# Antibody Fv designs against a bacterial DUF1508 domain-containing protein

Target, with residues written unprefixed: MSNGQYYFNLKASNGEVLVTSEGYTSKAGCMNGVDAVKINAVRGNQFIEKTSSNGKYYFNLKSQNGQIIATSQMYSNKNSMLGGIEAVRRYAPNARLDY

Starting Fv, with heavy (H:) and light (L:) chains each numbered sequentially: VH: DVQLQESGPSLVKPSQTLSLTCSVTGDSIKHYIWSWIRKFPGNRLEYMGYVTLSGKAYYNPSLKSRISITRDTSKNQYYLDLNSVTTEDTATYYCANFTLDYWGQGTLVTVSA VL: DIVLTQSPATLSVTPGNSVSLSCRASQSIGDNLHWYQQKSHESPRLLIKYASSLESGIPSRFRGRGRGTRFRLSINSVETEDFGMYFCQQSYKLPPTFGGGTKLEIK

Predicted structure:
């Protein structure tokens, strides 16, 4: 926790951070965010592909109400970003929460 | 290894509440989302709902307000309550993890007068 | 709800022959289709996730394919231990739903 907010990361087996959550003002809100990431990662249409102003690729994961709940790292090419989406989709739902 | 075991009565009368327990060993239930599924006579499977890490639940709309899924992390158990049962609720009930990778053995519950 | 239609309802096969089971979704579900085996008096066993990913410990004679609305599970050289019920399941939308099953039986 930093700056008075709570957040969580989903990491790949190599330690790479695949997505970082939005900031939450409480631990309870952060836990609801963990729930939301797991639930929405199962759905194939909750990922939003994006490009940054400097031409890099990233994605957001959204909830069913359209809120952004997690944001990926930056990728140098689209195929790497798509691989990141696949990793989140397959592994986030059953990832063990460490706290 | 995570293992799941359903327990509860095998016979319930119509209009009563069906209550089942899933006992989990091998890891703490607080780390994951957990499901209930049932299989009717004639091999129809129905997903009933889940309970999340924060203790919130999802319920299949087909069960509406009749269903409750709760958990007790101190006992490493999660629960199914189904109110106002009829003979149509006769089924084998399973607990499972969120994505249905592993299931308990199942317990047959018969609803009969 | 998304309806999964499995065919045939029953498939009779002599061990050693190959079979293919069908699952059709009422709308496109991408690759969000999973296959289970259930033998008498046992709980369902996950065989294949995401249409084509074989689960650890499942023999390589099982193969899945498909995307969108049409999916198939193939078993090359059926063995006696393969007889039982097979179900498809979608994870694309809540509630998750299952197909009606295909019974694989000897003969």
């Amino acid at each position: 926790m930093s700056n008075g907010q709570y957040y969580f990361n989903l990491k790949a087996s190599n330690g790479e951070v695949l997505v970082t959550s939005e900031g939450y003002t409480s631990k309870a809100g952060c836990m609801n965010g963990v729930d939301a990431v797991k639930i929405n990662a199962v759905r194939g249409n909750q990922f939003i592909e994006k490009t940054s102003s400097n031409g890099k690729y990233y994605f957001n994961l959204k909830s069913q109400n359209g809120q952004i709940i997690a944001t990926s790292q930056m990728y140098s090419n689209k195929n790497s970003m798509l691989g990141g989406i696949e990793a989140v989709r397959r592994y986030a739902p059953n990832a063990r929460l460490d706290y | 290894d995570v293992q799941l075991q359903e327990s509860g009565p095998s016979l319930v009368k119509p209009s009563q509440t069906l209550s089942l327990t899933c006992s989990v060993t091998g890891d703490s239930i607080k780390h994951y989302i957990w499901s209930w599924i049932r299989k009717f006579p004639g091999n129809r499977l129905e997903y009933m709902g889940y309970v999340t890490l924060s203790g919130k639940a999802y319920y299949n709309p087909s069960l509406k307000s009749r269903i409750s899924i709760t958990r007790d992390t101190s006992k490493n158990q999660y629960y199914l309550d189904l109110n106002s049962v009829t003979t149509e609720d006769t089924a084998t009930y399973y607990c499972a993890n969120f994505t249905l990778d592993y299931w308990g053995q199942g317990t047959l519950v018969t609803v009969s007068a | 709800d998304i309806v999964l239609t499995q065919s045939p309802a029953t498939l009779s096969v002599t061990p050693g022959n190959s079979v293919s089971l069908s699952c059709r979704a009422s709308q496109s579900i991408g690759d969000n289709l999973h296959w289970y085996q259930q033998k008498s008096h046992e709980s369902p066993r996950l065989l294949i996730k995401y249409a084509s990913s074989l689960e650890s410990g499942i023999p390589s004679r099982f193969r899945g394919r498909g995307r969108g609305t049409r999916f198939r599970l193939s078993i090359n050289s059926v063995e006696t231990e393969d007889f039982g019920m097979y179900f498809c399941q979608q994870s694309y939308k809540l509630p998750p739903t299952f197909g009606g099953g295909t019974k694989l039986e000897i003969k």

All structures here are modeled, so every effect on binding is a prediction rather than a measurement.

## 1. H:F98→P and L:D31→N

Once H:F98→P and L:D31→N are made, the binder is predicted to grip the target far more loosely than the template, the best design so far. In the template, H:F98 in CDR-H3 packs against I39, V42 and P93, while L:D31 in CDR-L1 forms a salt bridge with R89. The mutant cannot be placed reliably on the target. Losing the aromatic ring, constraining the loop with proline and removing the charge could each contribute.

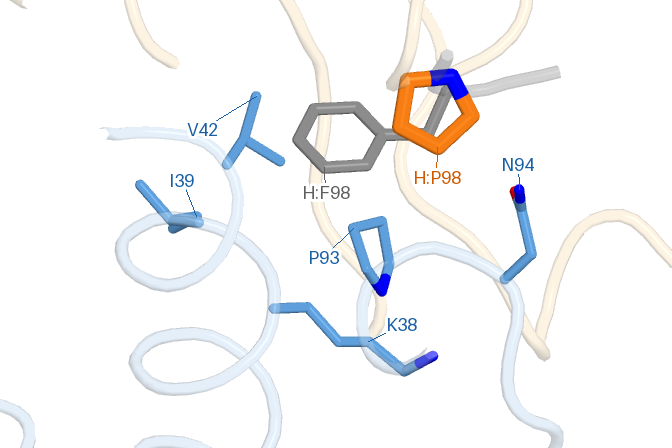
H:F98→P near target I39, V42 and P93, with the old side chain gray, the new one orange and target residues blue. Dashes in these pictures mark polar contacts in a single prediction; the discussion ignores those that don't recur across predictions.

## 2. H:L53→Q and L:S91→R

If you make H:L53→Q and L:S91→R, predicted binding goes up. In CDR-H2, leucine packs against M31, K38 and L97. Glutamine keeps the backbone hydrogen bond to D35 and the K38 packing, and adds a hydrogen bond to K38, so an amide may suit this charged stretch of helix. L:R91 in CDR-L3 only grazes V42, R43 and G44, while L:N32 shifts its hydrogen bond from R89 to the V42 backbone. Either swap could be responsible, and both enter the template.

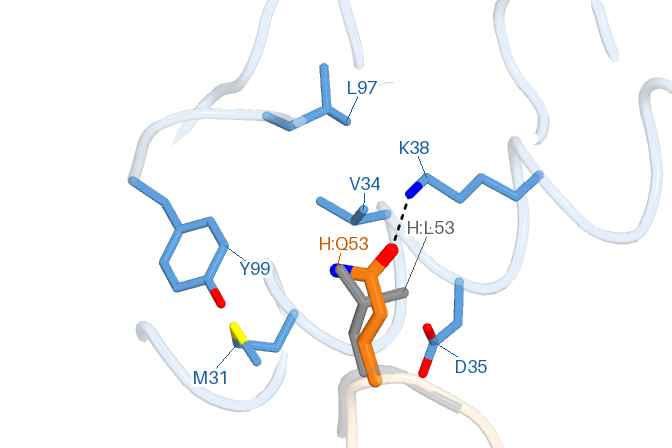
H:L53→Q beside target M31, D35, K38 and L97.

## 3. H:D101→Y and L:R91→S

With H:D101→Y and the reversion L:R91→S, modeled binding worsens. H:D101 in CDR-H3 hydrogen-bonds to N94, whereas tyrosine finds no lasting partner. The restored serine bonds to the V42 backbone, and L:N32 returns from there to R89. The cost may lie in the lost N94 bond, the lost arginine or both.

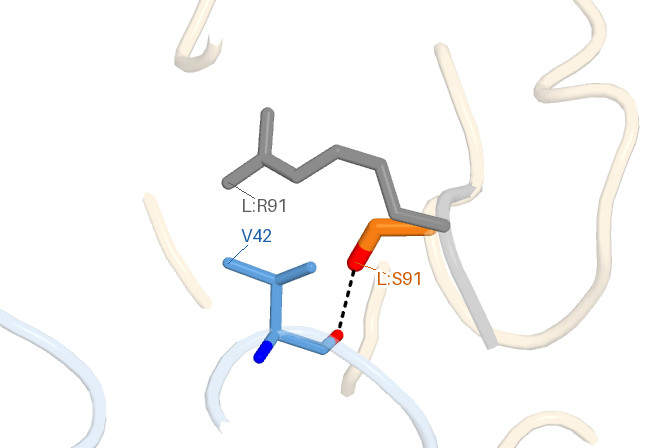
L:R91→S beside target V42.

## 4. H:F98→Y and L:D31→T

Were the binder to take on H:F98→Y and L:D31→T, the expected result would be a loss of binding. Tyrosine still packs on I39 and V42 and adds a hydrogen bond to the I39 backbone. However, H:T99 and H:D101 both lose their bonds to N94, and threonine gives up the R89 salt bridge. The new bond apparently cannot cover these losses.

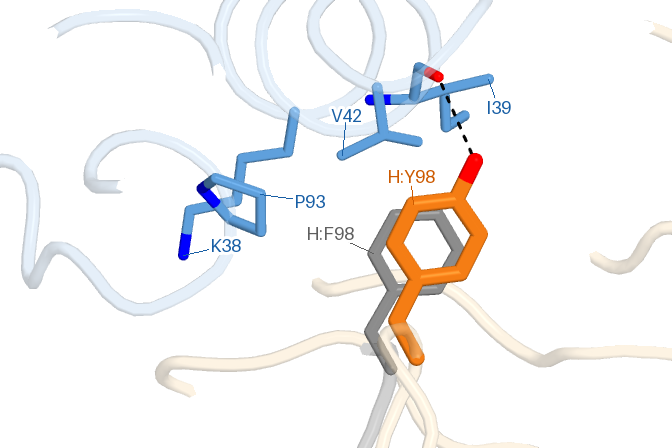
H:F98→Y near target K38, I39, V42 and P93.

## 5. L:Y92→W and L:K93→T

The mutant carrying L:Y92→W and L:K93→T shows essentially no change in predicted affinity. Like tyrosine, tryptophan lies against the G44–N45 loop and keeps a backbone-to-backbone bond with G44, though the hydrogen bonds to R43 and N45 go, as does that from H:T99 to N94. L:93 only brushes R43 either way. Ring packing seems to matter more here than the tyrosine hydroxyl. The template is unchanged.

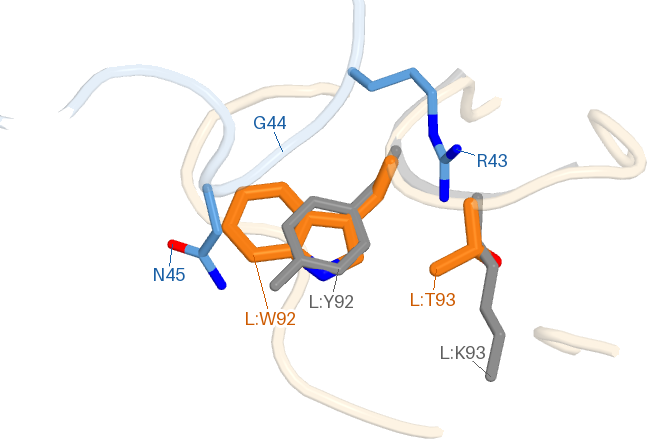
L:Y92→W and L:K93→T along target R43, G44 and N45.

## 6. H:Y32→F and L:D31→M

Once H:Y32→F and L:D31→M are made, the binder is expected to hold the target more loosely than the template does. Phenylalanine in CDR-H1 packs on N94 and R96 just as tyrosine does. Methionine cannot pair with R89, and the bonds from H:D101 to N94 and L:S53 to R90 also disappear. This is the third weaker mutant lacking L:D31, which suggests its charge matters, although it is never changed alone.

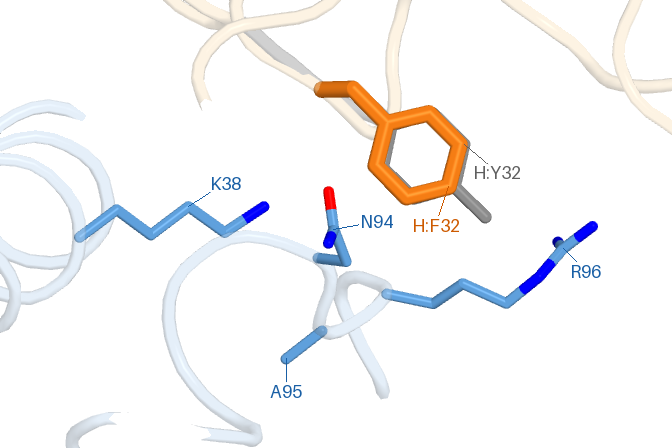
H:Y32→F near target N94, A95 and R96.

## 7. H:T99→V and L:L94→H

If you make H:T99→V and L:L94→H, computed binding rises. Valine has threonine's shape without the hydroxyl, so it keeps the P93 packing and drops a bond to N94. A nonpolar side chain may sit better against that proline. Histidine in CDR-L3 touches R43 more lightly than leucine does, and H:Y58 gains packing on I39. These contacts do not clearly explain the gain. Both swaps are carried forward.

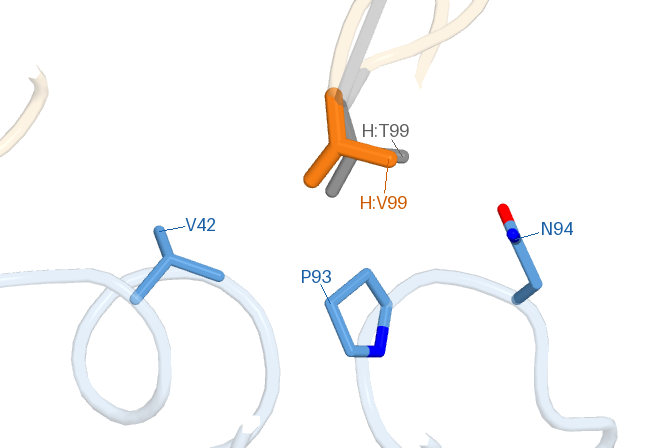
H:T99→V near target V42, P93 and N94.

## 8. H:Y50→N and L:Y92→N

For H:Y50→N with L:Y92→N, predicted binding worsens sharply. H:Y50 in CDR-H2 packs on I39 and hydrogen-bonds to R43, while the shorter asparagine hardly reaches I39. L:N92 bonds to the G44 backbone but no longer packs over G44 and N45. H:N97 and H:D101 also release N94. CDR-H3 picks up some packing, but apparently too little to replace two aromatic rings.

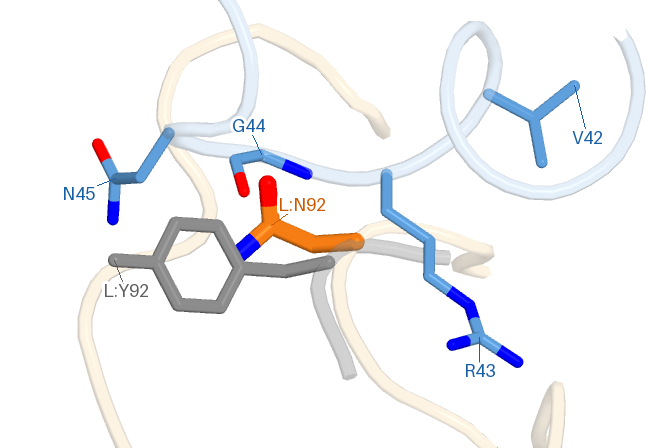
L:Y92→N beside target R43, G44 and N45.

## 9. H:Q53→N and L:Y50→D

Were the binder to take on H:Q53→N and L:Y50→D, the model predicts a large loss of binding. Asparagine keeps the bonds to D35 and K38 but packs on L97 instead of K38. In CDR-L2, aspartate replaces tyrosine's packing on R89 with a salt bridge, yet sits close to the like-charged E86. The bonds from L:S53 to R90 and H:D101 to N94 are lost. Charge pairing may be a poor substitute for a ring lying against this arginine.

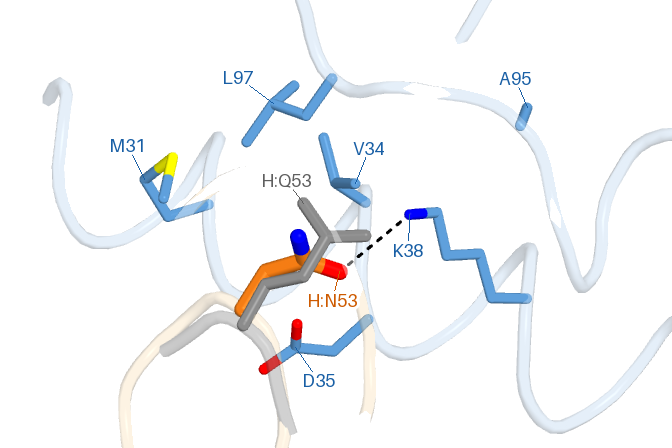
H:Q53→N near target D35, K38 and L97.

## 10. H:S28→K, H:Q53→L, L:R91→S and L:H94→L

Combining H:S28→K with the reversions H:Q53→L, L:R91→S and L:H94→L gives a large drop in predicted affinity. Neither residue at H:28 makes a stable contact. H:L53 regains M31 and L97 but cannot hydrogen-bond to K38, and L:91 and L:94 still only skim the target. H:H31 loses its backbone bond to K38, and H:N97 its bond to N94. The result suggests that the three reverted positions matter as a group, though the added lysine could contribute.

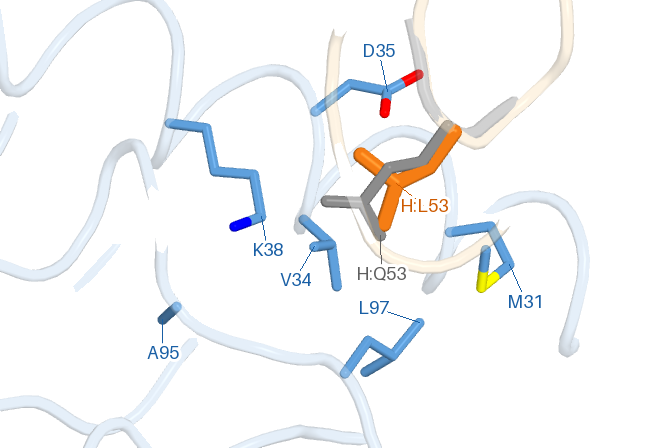
H:Q53→L beside target M31, D35, K38 and L97.

## 11. H:H31→E, H:Y50→V, L:E55→W and L:R91→T

Once H:H31→E, H:Y50→V, L:E55→W and L:R91→T are made, the modeled grip is looser than the template's. Three swaps make new contacts: H:E31 trades packing on R96 for a salt bridge, L:W55 packs on R90, and L:T91 bonds to the V42 backbone. Valine, however, loses H:Y50's hold on both I39 and R43, and H:N97 and H:D101 let go of N94. Those losses plausibly outweigh the additions.

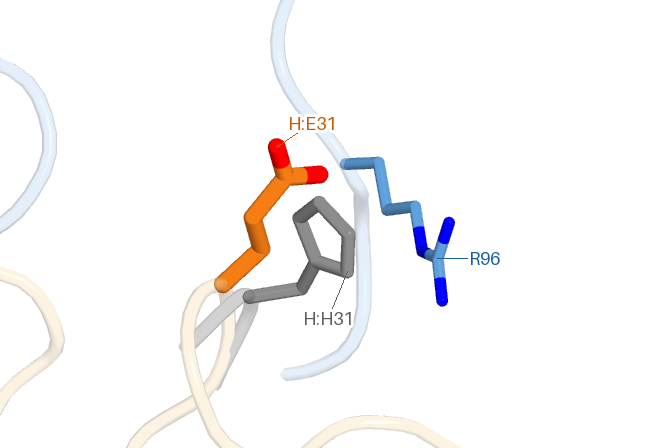
H:H31→E beside target R96.

## 12. H:D27→I and L:Y92→F

If you make H:D27→I and L:Y92→F, predicted binding stays about level, and the template stands. Isoleucine in CDR-H1 gives up the salt bridge to R96, and L:S53 loses its bond to R90, with no evident net cost. Phenylalanine lacks the hydrogen bond to N45 but keeps the G44 backbone bond and the packing on both residues. As with tryptophan, a ring at L:92 appears sufficient.

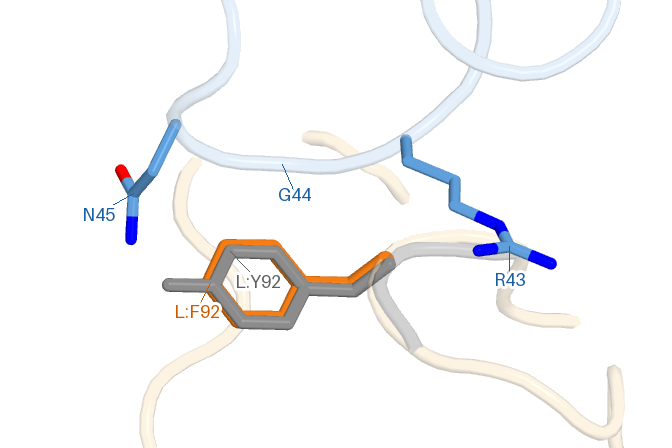
L:Y92→F against target R43, G44 and N45.

## 13. H:I33→P, H:S54→D, L:Y50→Q and L:R91→K

With H:I33→P, H:S54→D, L:Y50→Q and L:R91→K, computed binding worsens greatly. In the template, H:I33 packs on K38, H:S54 hydrogen-bonds to D35, L:Y50 packs on R89 and L:R91 makes only glancing contact. The mutant has no dependable bound model, so its contacts are unknown. Aspartate facing D35 could be repelled, proline could distort CDR-H1, and glutamine has no ring to lay on R89.

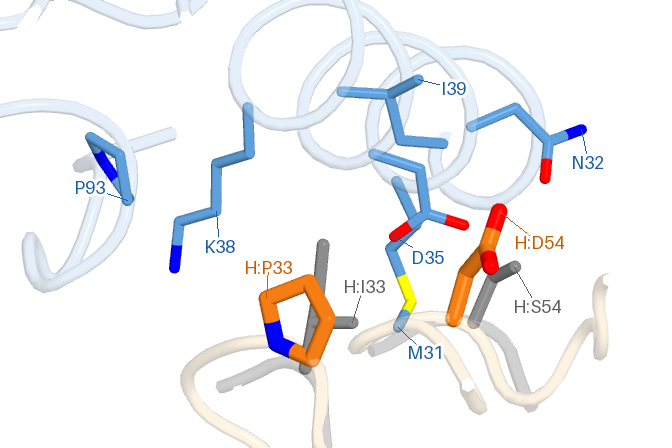
H:S54→D and H:I33→P, laid onto the template's pose near target D35, K38 and I39.

## 14. H:H31→Y, H:I33→L, H:S54→A and L:G30→D

Were the binder to take on H:H31→Y, H:I33→L, H:S54→A and L:G30→D, the predicted result would be an improvement in binding. Tyrosine keeps the K38 backbone bond and R96 packing, and adds a hydrogen bond to R96. Leucine packs on I39 as well as K38. Alanine exchanges serine's side-chain bond to D35 for packing on M31, while retaining the backbone bond. L:30 has no consistent contact before or after. A closer nonpolar fit along the helix may explain the gain, but no swap is isolated. All four join the template.

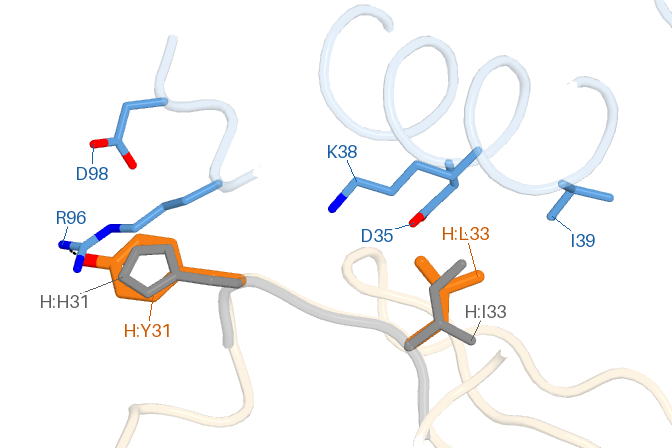
H:H31→Y and H:I33→L near target K38, I39 and R96.

## 15. H:Y50→M and L:Y50→D

The mutant carrying H:Y50→M and L:Y50→D shows a steep fall in predicted affinity. Methionine preserves the I39 packing but not the hydrogen bond to R43. Aspartate again trades packing on R89 for a salt bridge. H:N97 and H:D101 lose N94, and L:S53 loses R90. Each tyrosine seems to supply something its replacement cannot.

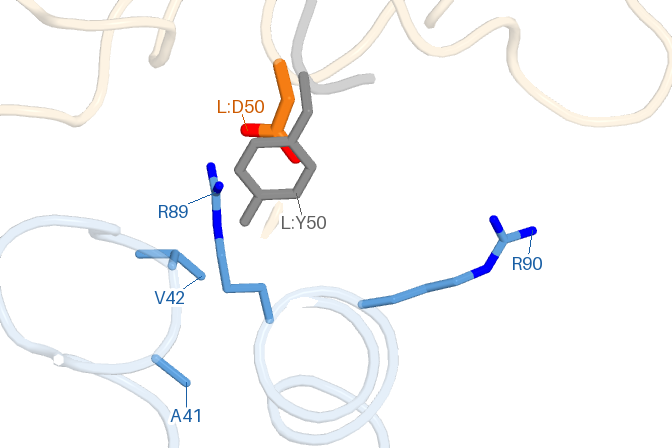
L:Y50→D near target V42, R89 and R90.

## 16. L:Y50→D and L:S53→Y

Once L:Y50→D and L:S53→Y are made, the binder is predicted to grip less tightly than the template. Aspartate forms salt bridges with both R89 and R90, though it again lies near E86. L:Y53 packs on R90 in place of serine's hydrogen bond, and L:K49 packs there too. Even these contacts apparently fail to make up for the ring lost from R89.

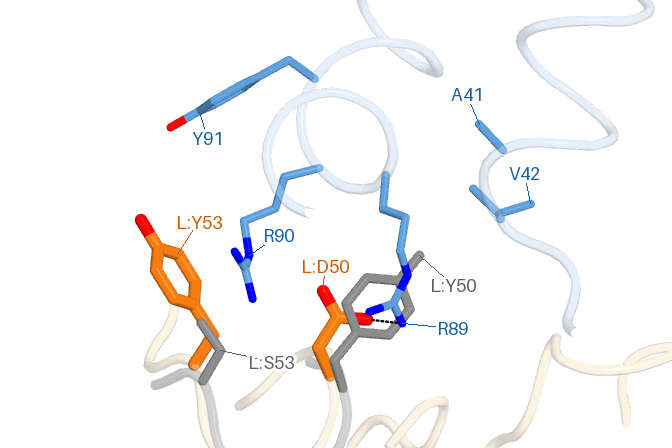
L:Y50→D and L:S53→Y beside target R89 and R90.

## What this target wants

The best design is mutant 14, predicted to bind far better than the start, with a confidently modeled interface. It carries H:H31→Y, H:I33→L, H:L53→Q, H:S54→A, H:T99→V, L:G30→D, L:S91→R and L:L94→H.

Final sequence: VH: DVQLQESGPSLVKPSQTLSLTCSVTGDSIKYYLWSWIRKFPGNRLEYMGYVTQAGKAYYNPSLKSRISITRDTSKNQYYLDLNSVTTEDTATYYCANFVLDYWGQGTLVTVSA VL: DIVLTQSPATLSVTPGNSVSLSCRASQSIDDNLHWYQQKSHESPRLLIKYASSLESGIPSRFRGRGRGTRFRLSINSVETEDFGMYFCQQRYKHPPTFGGGTKLEIK

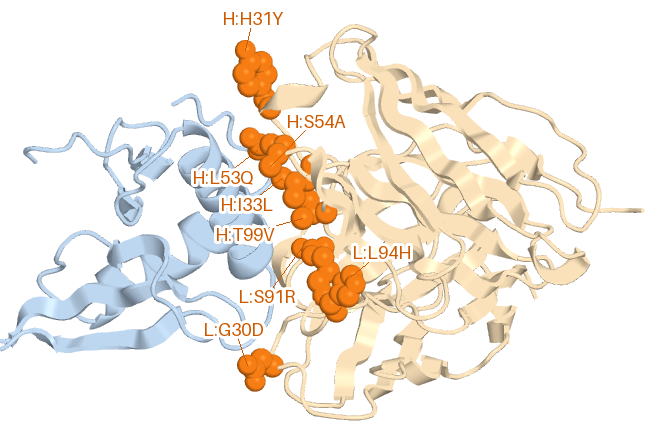
The final complex, with the target pale blue, the binder pale orange and side chains that differ from the start as orange spheres.

The predictions favor nonpolar packing on I39, V42 and P93, supplied by H:L33, H:F98 and H:V99, along with a tyrosine at H:50 that reaches both I39 and R43. Along the M31–K38 helix, they favor hydrogen bonds from H:T52 to D35 and H:Q53 to K38, with a small uncharged residue at H:54. Tyrosine at H:31 suits R96, and H:N97 and H:D101 supply hydrogen bonds to N94 that many weaker mutants lose.

On the light chain, the models prefer both the ring of L:Y50 and the charge of L:D31 at R89, and an aromatic residue at L:92 over G44. L:R91 is also favored, although its slight contacts do not show why.

The predictions argue against proline at H:33 or H:98, an acid facing D35, and replacing either Y50, even in return for new salt bridges. H:D27, L:K93 and the hydroxyl of L:Y92 look dispensable. Every mutant combines swaps, so each single-position preference remains an inference.